A phenylalanine on a strand of DNA polymerase III subunit psi from Vibrio marks the target site, a hydrophobic surface bordered by loops and polar side chains. The binder is a 66-residue miniprotein of two helices joined by a loop. All structures and binding effects described here come from prediction rather than measurement.

Target sequence: MSNASFLQEMQIDQWQLRHPERLEGVSVATVALPEQCRLLLLSPVQPNQEEVAFLTKVLGSFSLTIDDAFFLSPEHLNRVELTHAEWVWFCQCPPSELEDVKVLHSPALSLVESETEHKRALWKQIKSYE

Starting binder: SKKRRRRRAKKLLKILKRLYKRIFKKLEEFKKSGEFSILSPGQQLLQIFFQVQDQIIEVEQYLKSN

Each variant makes substitutions in the incumbent, the best binder so far.

## Variant 1: S37F, I38M, Q53Y

In the binder's loop, Ser37 touches target Asp67, while Ile38 rests against target Ile66, Ala69 and Phe71 and pairs backbones with Ala69. Gln53, in the second helix, hydrogen-bonds to target Arg79 and the backbone of Val26 and Ala29. Replacing all three is expected to reduce affinity. No reliable pose emerges, so the cause cannot be traced.

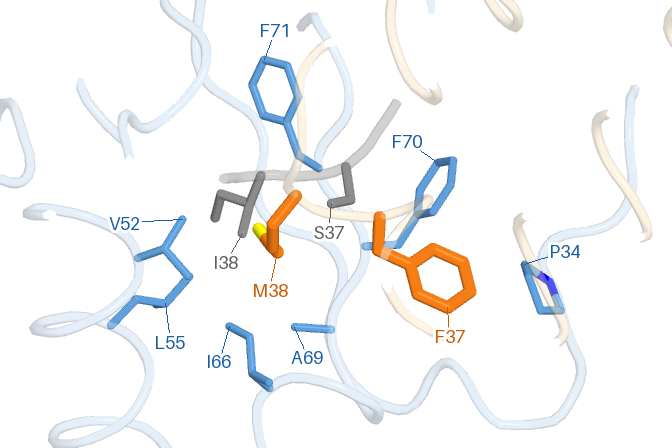
I38M and S37F near target Ile66, Ala69 and Phe71, with old side chains gray, new ones orange and target residues blue. In every panel, a dashed line is a polar contact in that particular model; only those that persist from model to model count as bonds in the text.

## Variant 2: F49L, F50M, I57V

Along the second helix, Phe49 meets target Val31, Phe50 meets target Leu72, His76 and Arg79, and Ile57 meets target Ser27. Trimming them is expected to leave affinity about the same, so the starting design stays. In a shifted pose, Met50 gains a backbone hydrogen bond to target Arg79, perhaps offsetting the weak packing of Leu49 and Val57.

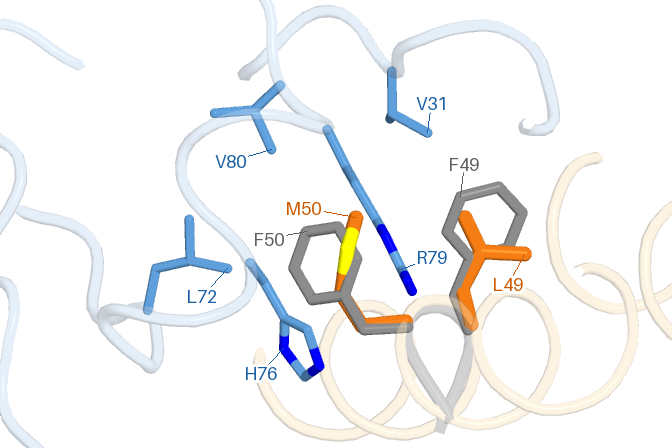
F50M and F49L near target Val31, His76 and Arg79, with the old binder superimposed on the new pose.

## Variant 3: L27I, Q47N, F50M

Leu27, in the first helix, has no stable target contact. In the second, Gln47 grazes target Phe71 and His76, and Phe50 covers target Leu72, His76 and Arg79. This combination is expected to enhance affinity and becomes the incumbent.

The binder shifts, and Asn47 hydrogen-bonds to target Gln46. Met50 keeps the old ring's partners and adds a backbone bond to target Arg79, while Ile27 only brushes target Val31. The new polar contacts plausibly help, although no substitution can be credited alone.

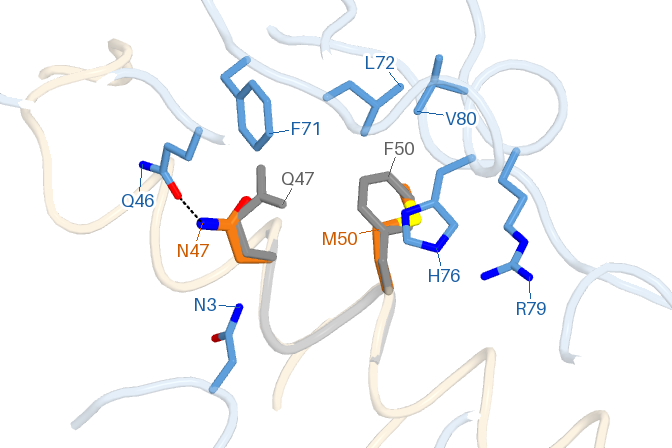
F50M and Q47N near target Gln46, His76 and Arg79, with the old binder superimposed on the new pose.

## Variant 4: L19I, S37G, N47Q

Leu19 of the first helix touches target Phe6, Ser37 touches target Asp67, and Asn47 bonds to target Gln46. The substitutions are expected to reduce affinity. Ile19 loses its contact, Gly37 scarcely reaches the target, and Gln47 lies against target Phe71 without the hydrogen bond. The longer amide may be poorly placed, and glycine may also loosen the loop.

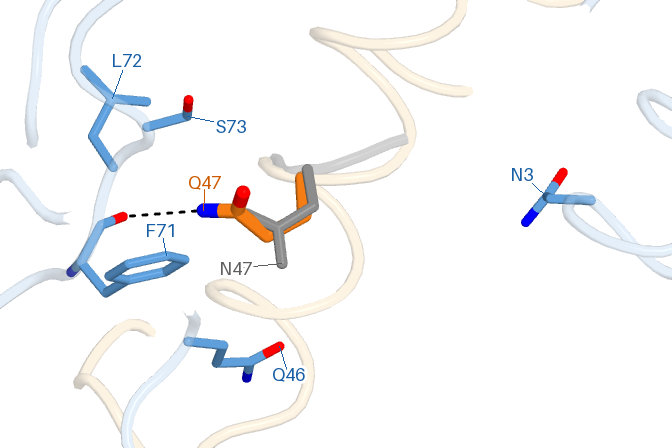
N47Q near target Gln46 and Phe71.

## Variant 5: Q53N

The incumbent's Gln53 bonds to the backbone of target Ala29 and leans on Arg79. Shortening it by one methylene is expected to reduce affinity. Asn53 bonds to target Thr30 instead, and the binder moves, gaining first-helix contacts but losing its bonds to the backbone of target Ala32 and Ala69. Glutamine's reach probably lets these separate attachments form together.

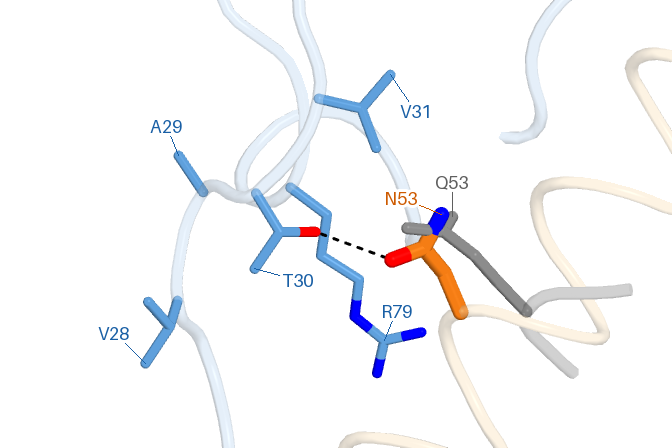
Q53N near target Ala29, Thr30 and Arg79.

## Variant 6: Y62F

Tyr62, near the end of the second helix, makes no lasting target contact. Removing its hydroxyl leaves expected affinity essentially unchanged, and the incumbent stays. Phe62 is equally unengaged, suggesting that the hydroxyl contributes little.

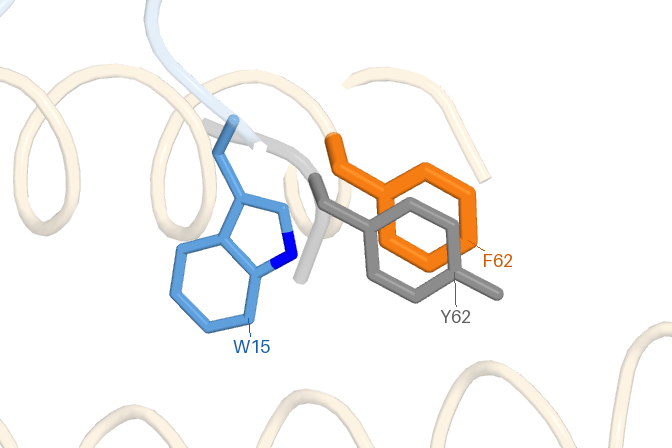
Y62F near target Trp15.

## Variant 7: Q61A

Gln61, also in the second helix, lies against target Leu23. Truncation to alanine is expected to have little effect on affinity and is not adopted. The contact disappears and the pose shifts, so this peripheral packing appears dispensable.

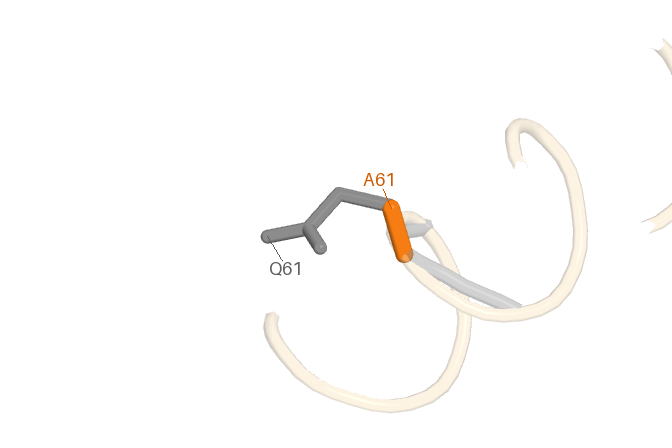
Q61A, with the old binder superimposed on the new pose and no target residue close enough to draw.

## Variant 8: L19F, F24W, E58Q

In the first helix, Leu19 contacts target Phe6 and Phe24 contacts target Val31. In the second, Glu58 skims target Gln16, Leu17 and Arg18. Predicted affinity holds level, and the incumbent remains. Phe19 and Trp24 keep the same partners, so their added bulk seems to find little more to cover.

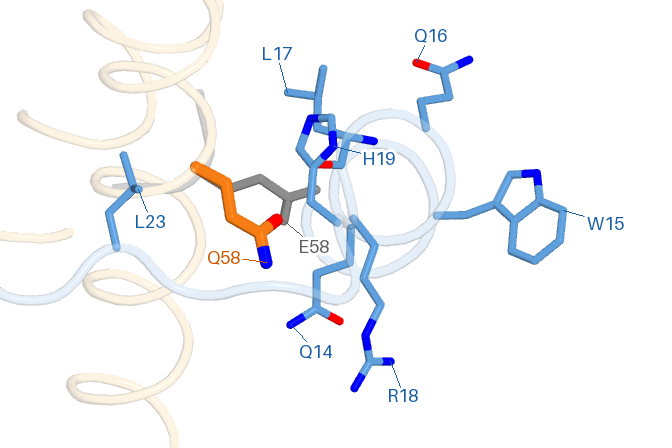
E58Q near target Gln16, Leu17 and Arg18.

## Variant 9: M50N

The binder's Met50 lies across target Leu72, His76 and Arg79. Asparagine here is expected to reduce affinity. In the shifted pose, Asn50 retains the backbone bond to target Arg79 but packs only against target His76. The position probably needs a sizeable nonpolar side chain, which both methionine and phenylalanine supply.

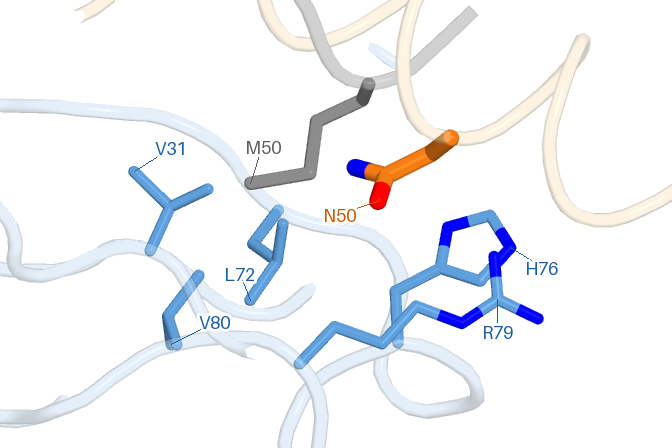
M50N near target Leu72, His76 and Arg79.

## Variant 10: L46F

Leu46, early in the second helix, contacts only target Phe70. Phenylalanine is expected to enhance affinity, and this variant becomes the incumbent.

With a shift in pose, the ring reaches target Val31, Phe70, Leu72 and Val80. Because the substitution is made alone, the gain belongs to it. A broad aromatic face likely fills this hydrophobic patch more completely than leucine, outweighing losses such as the contact between binder Leu19 and target Phe6.

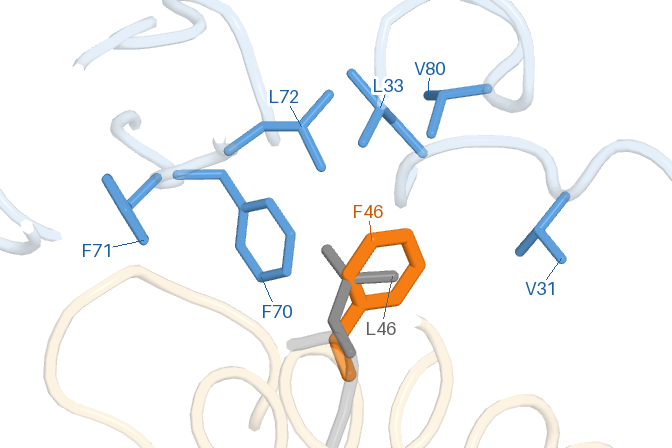
L46F near target Val31, Phe70, Leu72 and Val80.

## Variant 11: L12I, L39N, F46I

Leu12 of the first helix touches target Phe6 and Ile12, Leu39 of the loop touches target Val52 and Ile66, and Phe46 fills the hydrophobic patch. Together, the replacements are expected to reduce affinity. The binder's Ile12 disengages, Asn39 only grazes target Val52, and Ile46 keeps just target Phe70. Lost nonpolar packing at any of these sites could be responsible.

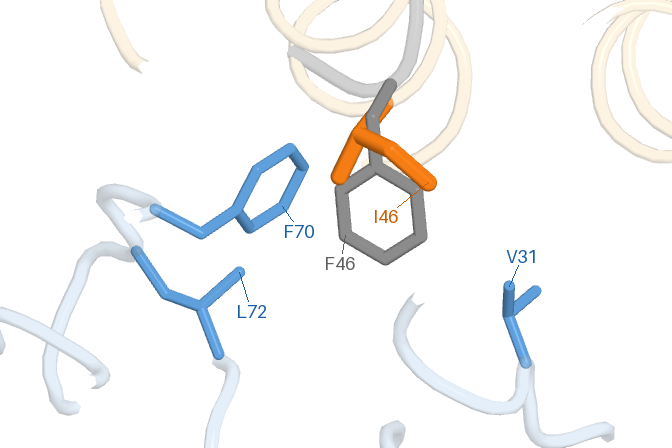
F46I near target Val31, Phe70 and Leu72, with the old binder superimposed on the new pose.

## Variant 12: K64R

Lys64, near the binder's C-terminus, lightly touches target Glu24. No appreciable change in affinity is expected with arginine, and the incumbent stands. Arg64 preserves the charge but finds no stable partner, consistent with a position outside the main interface.

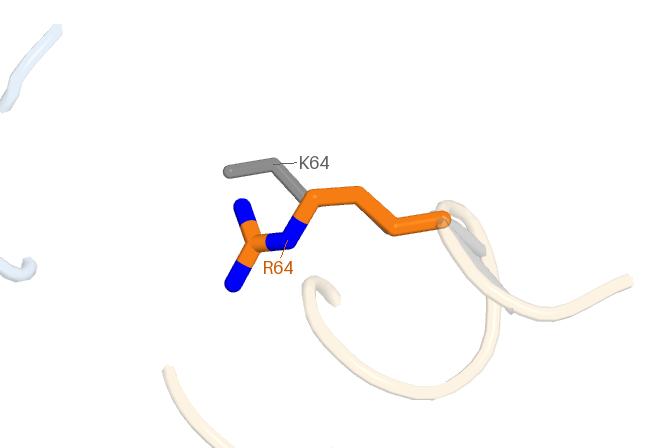
K64R, with the old binder superimposed on the new pose and no target residue close enough to draw.

## Variant 13: Y62F

In the incumbent carrying Phe46, Tyr62 still lacks a steady partner. The substitution is again expected to leave affinity much as it was and is not kept. Although the pose moves, Phe62 forms no lasting contact either.

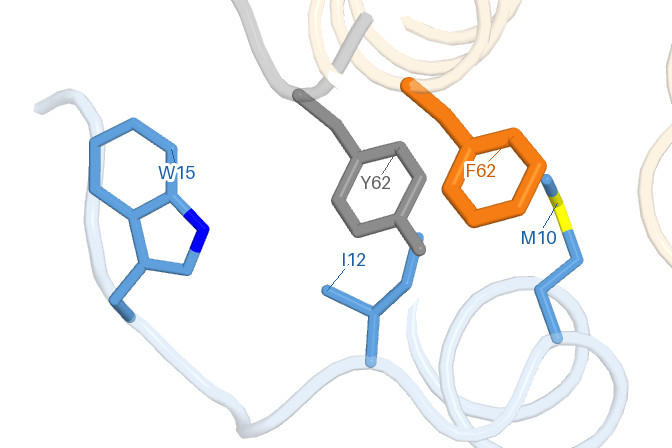
Y62F near target Met10, Ile12 and Trp15.

## Variant 14: Q53N

With Phe46 in place, the binder's Gln53 still bonds to the backbone of target Ala29. Asparagine is once more expected to reduce affinity. Asn53 settles against target Val28 without that bond, and binder Leu39 leaves target Ile66. A loss in both backgrounds supports the inference that the amide needs glutamine's length.

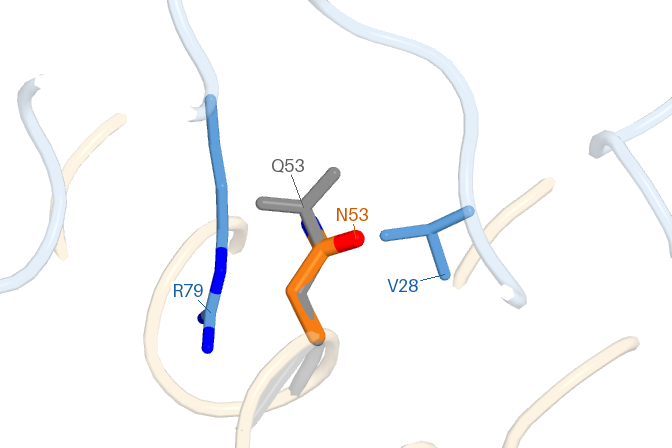
Q53N near target Val28 and Arg79, with the old binder superimposed on the new pose.

## Variant 15: F46W, E60Y, K64R

Phe46 occupies the patch around target Phe70, while farther along the helix Glu60 and Lys64 brush target Val26 and Glu24, respectively. Enlarging all three is expected to reduce affinity. Trp46 keeps the patch and adds target Leu33, Tyr60 makes only glancing contacts, and Arg64 has no steady one. The contacts do not readily explain the loss, though the larger ring may force a less favorable pose.

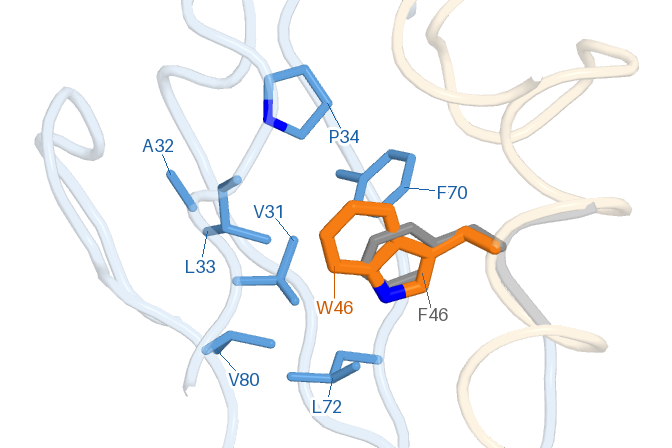
F46W near target Val31, Leu33 and Phe70, with the old binder superimposed on the new pose.

## Variant 16: F46M, Q53N, E60R

These substitutions affect Phe46 on the hydrophobic patch, Gln53 at the backbone of target Ala29, and Glu60 beside target Val26. They are expected to reduce affinity sharply. Met46 holds target Val31 and Phe70 but misses Leu72 and Val80, Asn53 loses the hydrogen bond, and Arg60 has no stable partner. Weakening two anchors at once may account for the size of the drop.

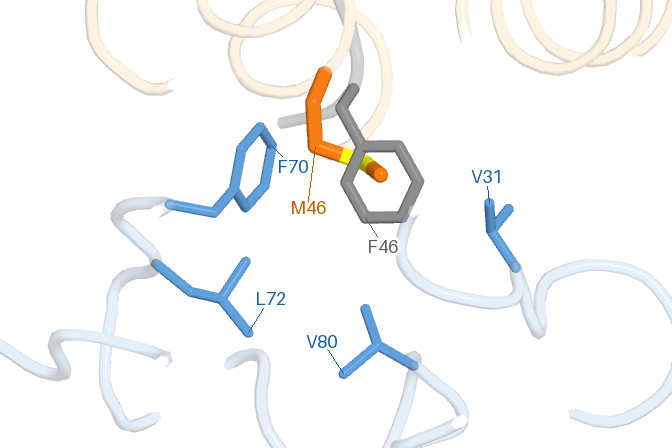
F46M near target Val31, Phe70, Leu72 and Val80.

## Variant 17: L12W, Q53Y, V59I

The binder's Leu12 contacts target Phe6 and Ile12, Gln53 bonds to target Ala29, and Val59 of the second helix has no regular partner. This variant is expected to reduce affinity greatly. As the pose shifts, Trp12 merely skims target Leu17 and Ile59 meets target Pro20. Tyr53 lies against target Val28 and Arg79 without the backbone bond, suggesting that packing poorly replaces it, although Trp12 may share the blame.

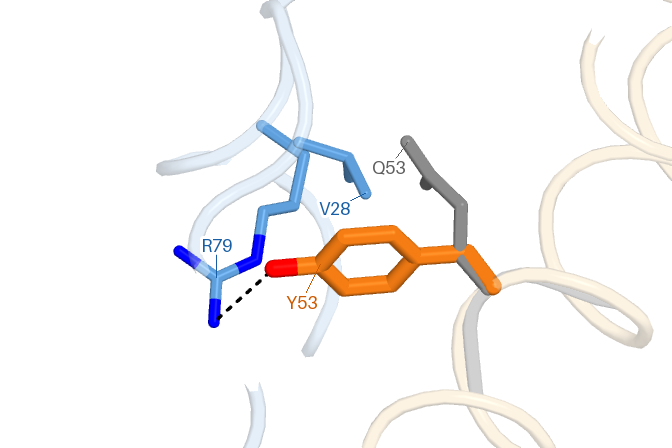
Q53Y near target Val28 and Arg79, with the old binder superimposed on the new pose.

## Variant 18: Y20E, E58L, Q61T

Tyr20 of the first helix grazes target Val28 and Ala29, Glu58 has no stable contact, and Gln61 touches target Leu23. The set is expected to enhance affinity and becomes the incumbent.

Glu20 keeps the same faint contacts, Leu58 brushes target Ile12, and Thr61 is unengaged, which explains little. The benefit may be indirect, since binder Gln53 regains its hydrogen bond to target Arg79.

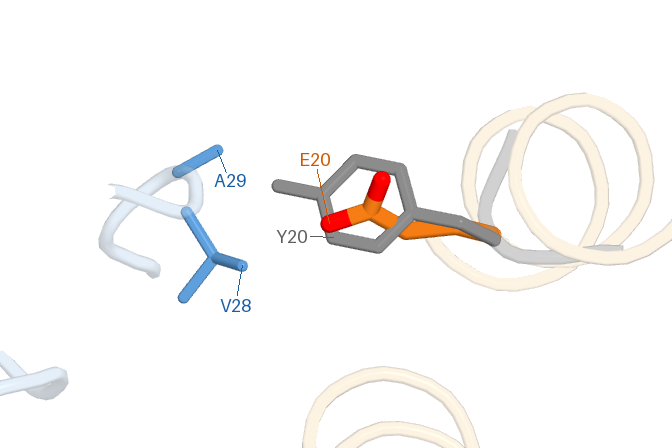
Y20E near target Val28 and Ala29.

## Variant 19: R8L, Q43R, I57A

Arg8 of the first helix forms a salt bridge with target Glu9. In the second, Gln43 lies on target Phe70 and Phe71 and bonds to the latter's backbone, while Ile57 contacts target Val26 and Val28. Replacing them is expected to reduce affinity severely. No dependable pose is obtained, so the cause is uncertain, but a salt bridge, a backbone bond and nonpolar packing are all put at risk.

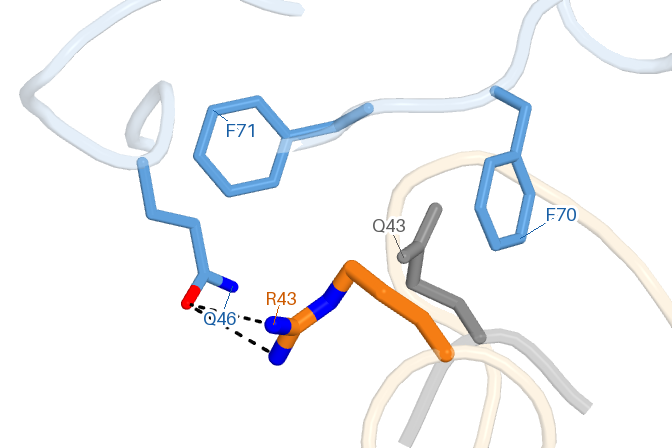
Q43R near target Gln46, Phe70 and Phe71.

## The resulting design

Variant 18 is the best design overall, with predicted affinity far above that of the start. It carries L27I, Q47N and F50M from variant 3, L46F from variant 10, and its own Y20E, E58L and Q61T.

Final binder: SKKRRRRRAKKLLKILKRLEKRIFKKIEEFKKSGEFSILSPGQQLFNIFMQVQDQIILVETYLKSN

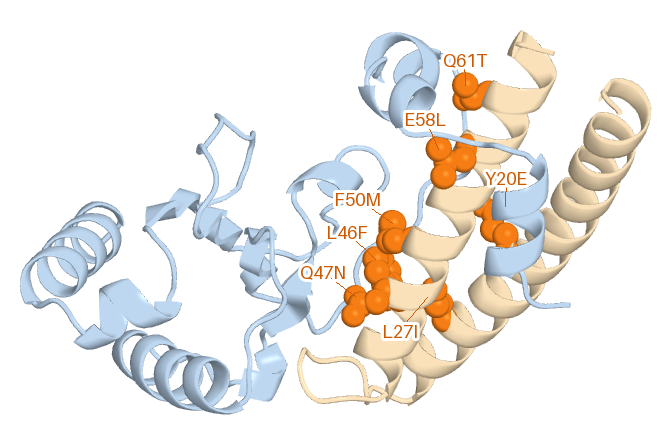
The whole final complex, with the target pale blue, the binder pale orange and side chains that differ from the start as orange spheres.

## What the target wants from a binder

The predictions favor a hydrophobic center on the binder's second helix. Phenylalanine at position 46 covers target Val31, Phe70, Leu72 and Val80 and outperforms leucine. Isoleucine, methionine and tryptophan appear there only in poorer variants, though always alongside other substitutions. Position 50 suits a substantial nonpolar residue, such as methionine, beside target His76.

Around this center, the predictions favor well-placed hydrogen bonds, most clearly from glutamine at position 53 to the backbone of target Ala29. Evidence from combined substitutions is less direct, but supports keeping binder Gln43 at the backbone of target Phe71, Asn47 at target Gln46, and the nonpolar loop residues Ile38 and Leu39 against target Ile66.

The individual substitutions at binder positions 61, 62 and 64 matter little. The changes to avoid, by these predictions, are shortening Gln53, putting a small polar residue at position 50, and probably adding bulk at position 46 or 53, where extra contacts do not bring higher expected affinity.